# Fitting a nanobody to the strand edge of HypA

How does a protein grip a surface that mixes exposed backbone, charged side chains and hydrophobic patches? This site on HypA, a hydrogenase maturation factor from a Calditrichota bacterium, poses that problem with a strand edge lying beside a helix. All structures and binding effects here come from modelling, and experiments might show otherwise.

Target sequence: MHEMSIAMNILDIVERTAQVNGAAAVKDIFIDVGALAGVMIPSLEFGLEVAKRNTRARLAAIHIREIEGRGRCPTCGGTFPMGFYIEPCPQCEDSYLSMTSGNELRVREIEVEKN

Starting nanobody: QVQLQESGGGLVAAGGSLRLSCAASGNTFGIHAMGWYRQAPGKERELVASINNGGTTYYADSVKGRFTISRDNAKNTVYLAMASLKPEDTAVYYCAAADGPGPGGRQVVFINPDYWGQGTQVTVSS

Folding the sequences together gives this model.
Amino acid sequence: MHEMSIAMNILDIVERTAQVNGAAAVKDIFIDVGALAGVMIPSLEFGLEVAKRNTRARLAAIHIREIEGRGRCPTCGGTFPMGFYIEPCPQCEDSYLSMTSGNELRVREIEVEKN
Amino acid sequence: QVQLQESGGGLVAAGGSLRLSCAASGNTFGIHAMGWYRQAPGKERELVASINNGGTTYYADSVKGRFTISRDNAKNTVYLAMASLKPEDTAVYYCAAADGPGPGGRQVVFINPDYWGQGTQVTVSS
């Protein structure tokens, strides 16, 4: 359900981009998904296969890049891997990491055949 | 990290020509496509041209036939040759690059490229 709504929004972006740029067909869709974005990638892939039907992207290959969660400690300024939304700084006793990556959910690019 | 540095902007009379350069430095191994955006005052940034590692190019309809994108792989540099310039081409021109595997051989239309340059101003006077 959540992933299906995301997939439909992604295909809306792809279809508008293809239309504006005069593309006859979309052959590849490249997507960034953060490890901490709350998205199950297999469910998103399924939703995208459904959502791309009857669009310029109906035959497109879907390419998902997972982006590592990372955070910065506001106390020491260090950057560390971040596996959870609330994660303590590994070096500072009373500080928590502020996420700097891992919440991505975006279309990076499409590859097209132009008319 | 990849850093993109544009050069070649400036003031030019209508009908004139300019050549923009974008040099990529840092960890450029994974770059599969580079391109140019522009942003005129009060307008949204628009994709102007792109070129992939295989030399396949894309052009926006507004510049087709007047602009040529090319690349020098030895220098990790991409060029935008702009001819028959119009006042409407006045904008800040940004270099952009996409990282990661691409299928190759097809035109690339960026939506959210991985890297941006700082921009170079092109002003076309009437």

Numbering runs sequentially along each chain, not by an antibody scheme. At the start, the binder's CDR3 loop pairs backbone to backbone with target R108, I110 and V112. Each step alters the working design, the best one so far.

## 1. What does A98→N do?

Binder A98, in CDR3, only grazes target E109.

Prediction: Affinity increases greatly, and N98 joins the working design. It hydrogen-bonds to target E109 and packs against target R108. The amide probably supplies a polar partner that a methyl group cannot.

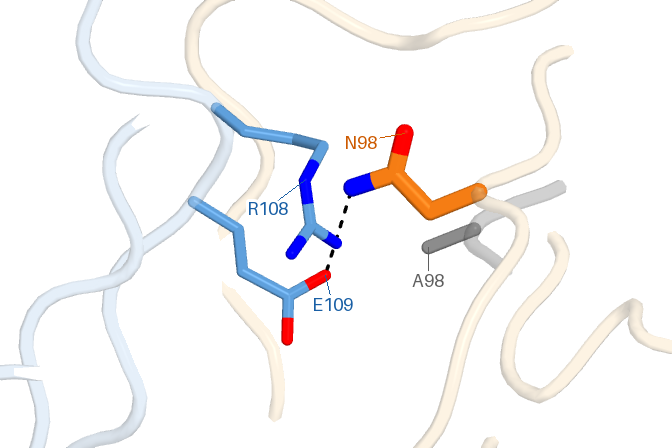
A98→N beside target R108 and E109, with the old side chain gray, the new one orange and target residues blue. Throughout, dashed lines are the polar contacts of just the one model drawn; the text goes by what most predictions agree on, which may be fewer bonds.

## 2. How does V108→I fare?

Binder V108, in CDR3, rests against target E109 and E111.

Prediction: The swap is expected to destabilize the complex and is dropped. Isoleucine touches the same glutamates, and binder R106 gains a salt bridge to target E113, so the contacts do not explain the decline.

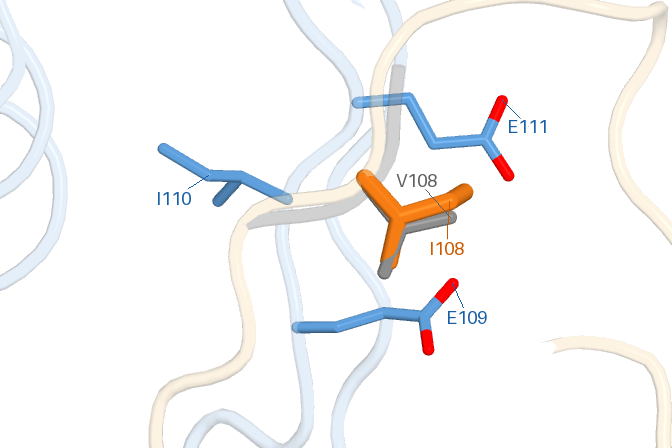
V108→I with target E109, I110 and E111.

## 3. What follows from Q107→V?

Binder Q107, in CDR3, packs on target V112 and pairs with its backbone.

Prediction: Modelled affinity decreases, so glutamine stays. Valine keeps those contacts and reaches target K114, while binder Y58 loses a hydrogen bond to the backbone of target N21. No clear cause emerges.

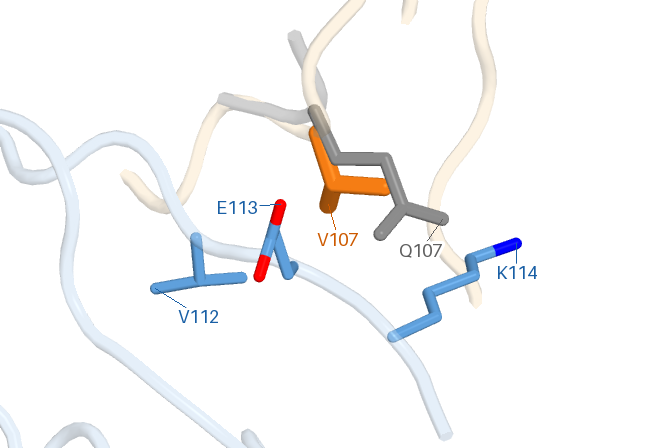
Q107→V with target V112, E113 and K114.

## 4. What happens with H32→F?

Binder H32, in CDR1, hydrogen-bonds to target E109.

Prediction: A large decrease in predicted affinity leaves histidine in place. Phenylalanine merely brushes target E111, and binder V109 stops packing on target I110. The likely cost is that a plain aromatic ring cannot donate a hydrogen bond to the glutamate.

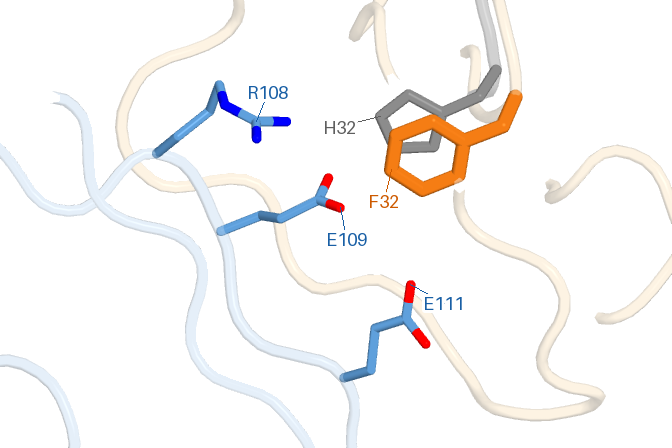
H32→F with target R108, E109 and E111.

## 5. What is the effect of N112→S?

Binder N112, in CDR3, packs on target R106 and hydrogen-bonds to the backbone of target V107 and R108.

Prediction: Computed affinity is about the same, and N112 stays. Serine keeps these contacts and adds backbone pairing with target V107, though some packing elsewhere lapses. Either small polar side chain seems to serve.

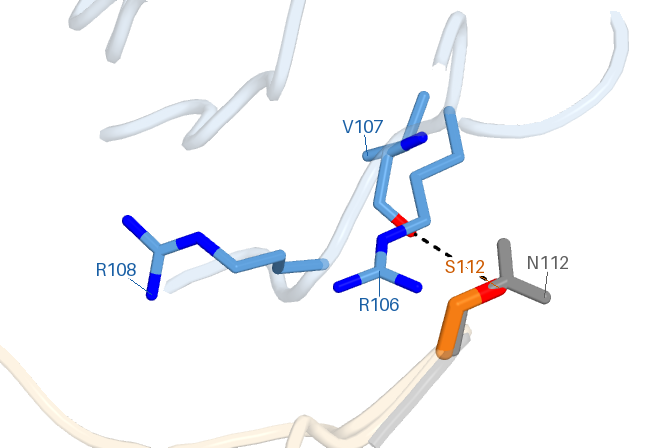
N112→S with target R106, V107 and R108.

## 6. What does V109→I bring?

Binder V109, in CDR3, pairs with the backbone of target I110 and packs on target N21, I110 and V112.

Prediction: This swap is predicted to stabilize the complex and is carried forward. Isoleucine has the same partners, so its extra carbon may simply fill the space between helix and strand better.

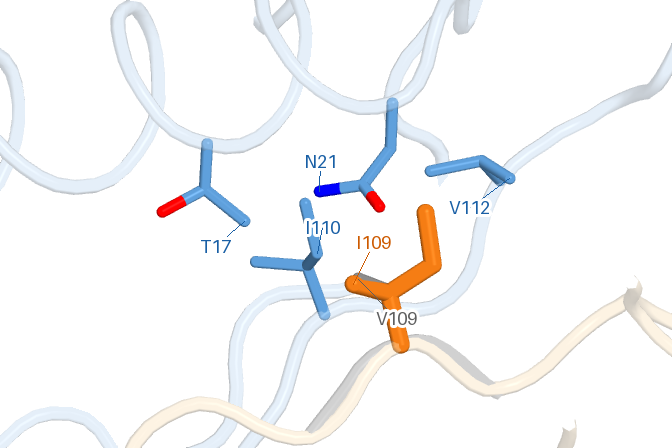
V109→I with target T17, N21, I110 and V112.

## 7. How do G104→N, F110→L and D114→Q act together?

In the binder's CDR3, G104 has no lasting contact and F110 skims target R108 and E109. Binder D114 forms a salt bridge with target R65, close to the like charge of target D32.

Prediction: Together they decrease predicted affinity sharply and are discarded. Binder N104 and L110 engage no more than their predecessors. Binder Q114 packs on target R108 and gives up the salt bridge, although binder D99 now pairs with target R65. No single swap can be blamed.

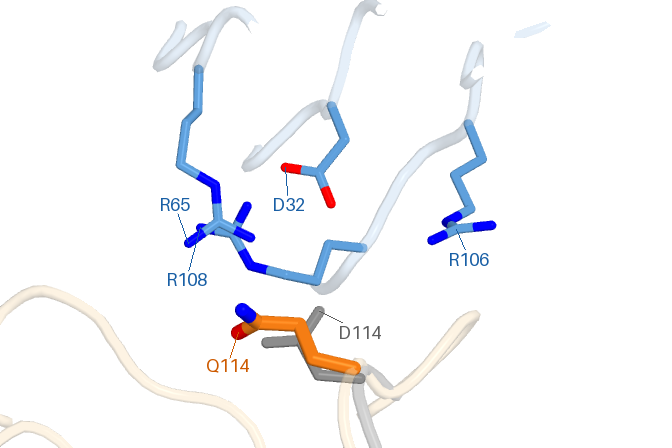
D114→Q with target D32, R65, R106 and R108.

## 8. What comes of R106→A, I111→V and N112→D?

Binder R106, in CDR3, packs on target K27 and forms a salt bridge with target D28. Binder I111 touches target I13, T17, V107 and E109, while binder N112 holds the backbone of target V107 and R108.

Prediction: Expected affinity hardly moves, and the working design stands. Binder A106 touches target E111 but loses the bridge, and binder V111 no longer reaches target I13. Binder D112 gains a salt bridge with target R106. Gains and losses may cancel.

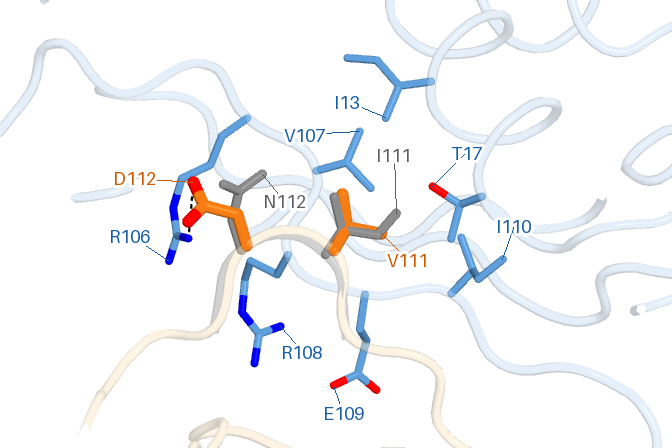
I111→V and N112→D with target I13, T17 and R106 through I110.

## 9. How does V108→I fare beside I109?

Binder V108 still rests on target E109 and E111, but its own neighbor is now isoleucine.

Prediction: The complex is predicted to be strongly destabilized, so valine remains. Binder I108 touches target E109 but loses E111. Perhaps the longer side chain sits poorly with the loop in its present form.

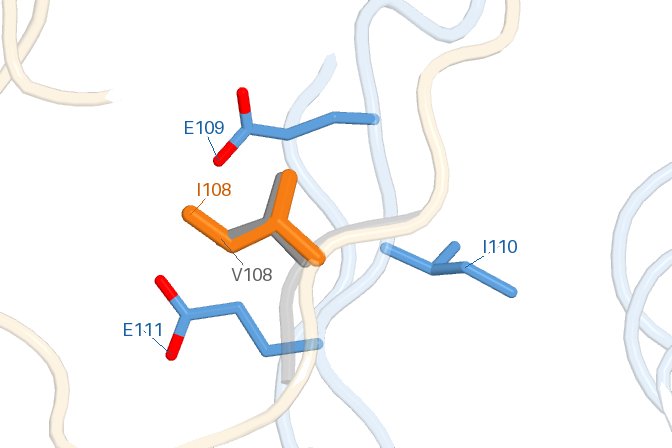
V108→I with target E109, I110 and E111.

## 10. What does I109→A do?

Binder I109 lies against target N21, I110 and V112.

Prediction: Modelled affinity decreases steeply, and the swap is rejected. No reliable bound arrangement is found, so new contacts cannot be read. The order of isoleucine, then valine, then alanine suggests that this position needs hydrophobic bulk.

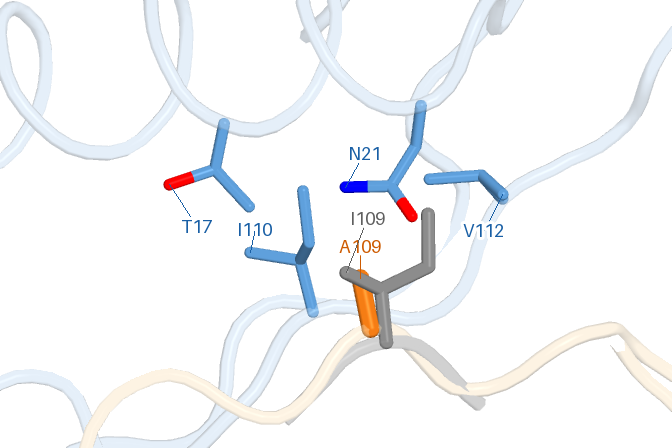
I109→A with target T17, N21, I110 and V112.

## 11. What follows from D99→N, F110→Y and D114→G?

In CDR3, binder D99 lightly touches target R65 and R108, and binder F110 skims target R108 and E109. Binder D114 bridges to target R65.

Prediction: The set is expected to destabilize the complex severely and is not kept. The model cannot place this binder with confidence. Removing both acids near the target's arginines could be responsible, but the tyrosine's part cannot be separated.

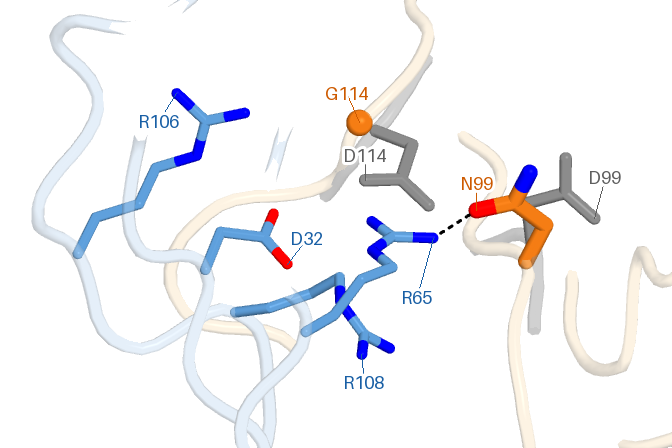
D99→N and D114→G with target D32, R65, R106 and R108.

## 12. What happens with P103→G, Q107→P and V108→I?

In CDR3, binder P103 now has no steady contact. Binder Q107 pairs with the backbone of target V112 and packs on target K114, and binder V108 rests on target E109 and E111.

Prediction: Computed affinity increases, and all three swaps enter the working design. The backbones of binder G103, G104 and G105 now hydrogen-bond to target E111, while binder R106 loses its bridge to target D28. Binder P107 keeps the backbone pairing, and binder I108 touches both glutamates.

Glycine may let the loop curl around the carboxylate while proline stiffens the adjoining stretch. Credit belongs to the set, and since V108→I is unfavorable alone, its effect may depend on the loop around it.

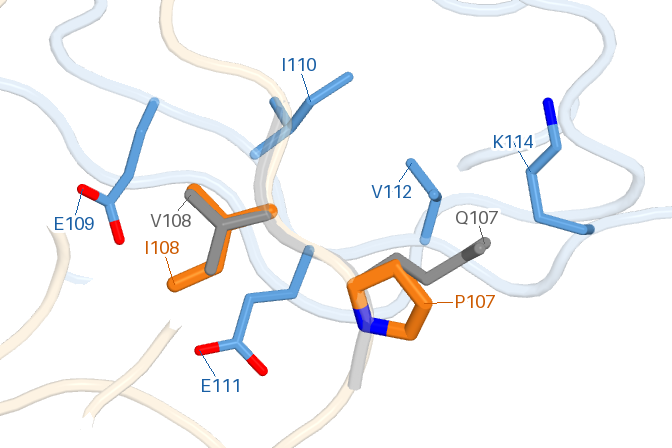
Q107→P and V108→I with target E109 through V112 and K114.

## 13. What is the effect of G103→R?

Binder G103 hydrogen-bonds through its backbone to target E111.

Prediction: Predicted affinity decreases, and glycine is retained. Arginine keeps that bond and adds a salt bridge to target D28, but binder G104, G105 and R106 lose their backbone bonds to target E111. The new charge pair apparently does not repay the disturbance to the loop.

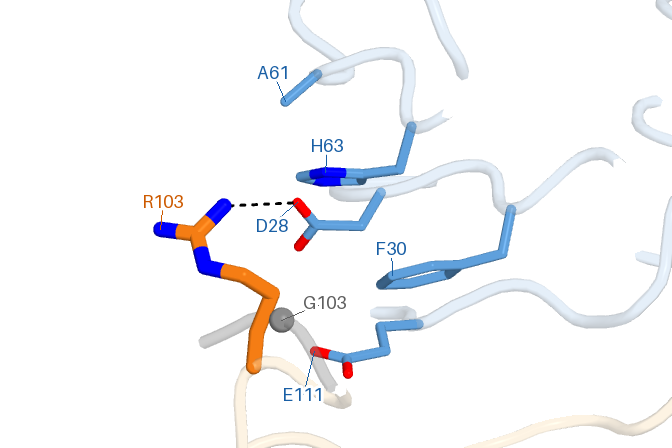
G103→R with target D28, F30, A61, H63 and E111.

## 14. How does I111→V fare alone?

Binder I111 packs on target I13, T17 and V107 and pairs with the backbone of target R108.

Prediction: There is little change in modelled affinity, and I111 stays. Valine keeps the pairing and touches target V107 but loses the helix residues, suggesting that this extra reach contributes little.

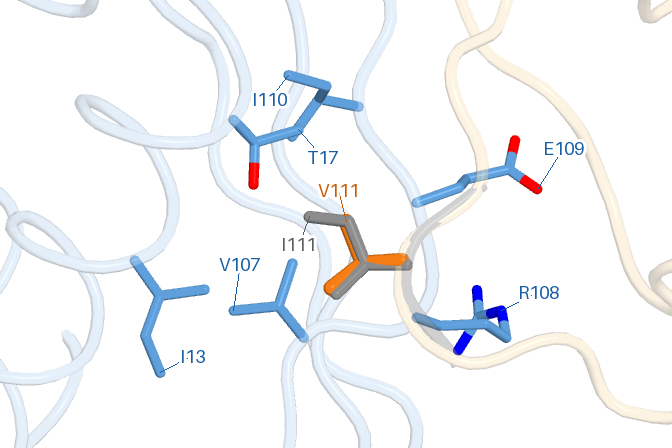
I111→V with target I13, T17 and V107 through I110.

## 15. What comes of G102→A, I108→F and F110→R?

In CDR3, binder G102 grazes target F30 and E111, and binder I108 packs on target E109 and E111. Binder F110 has only slight contact with target R108 and E109.

Prediction: Expected affinity decreases heavily, and the swaps are set aside. No dependable binding geometry emerges. A stiffer loop, crowding by the new ring or repulsion from target R108 could each contribute.

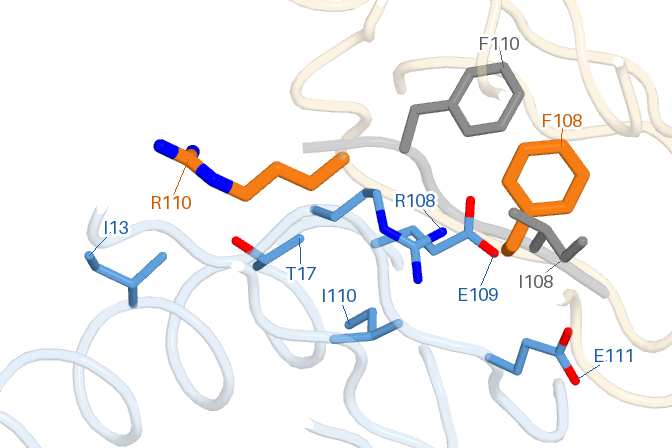
I108→F and F110→R with target I13, T17 and R108 through E111.

## What does this target want from a binder?

The best design comes from step 12 and carries A98→N, P103→G, Q107→P, V108→I and V109→I. Its interface is modelled confidently, and its predicted affinity is far above that of the start.

Final sequence: QVQLQESGGGLVAAGGSLRLSCAASGNTFGIHAMGWYRQAPGKERELVASINNGGTTYYADSVKGRFTISRDNAKNTVYLAMASLKPEDTAVYYCAANDGPGGGGRPIIFINPDYWGQGTQVTVSS

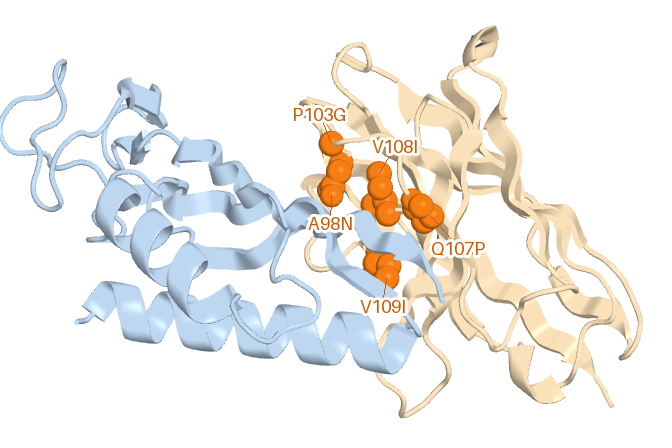
The whole final complex, with the target pale blue, the binder pale orange and side chains that differ from the start as orange spheres.

The predictions favor a CDR3 that pairs with the backbone of target R108, I110 and V112, with isoleucine at binder 109 filling the space beside the helix. They favor hydrogen-bonding side chains at binder 32 and 98 for target E109, and a glycine-rich turn at binder 103–105 around target E111, obtained together with P107 and I108. Binder 111 accepts isoleucine or valine, and binder 112 asparagine or serine.

The models disfavor phenylalanine at binder 32, arginine at 103, valine at 107, alanine at 109 and isoleucine at 108 without the accompanying loop changes. Keeping binder D114 opposite target R65 and leaving binder F110 alone also look prudent, though both are changed only alongside other swaps.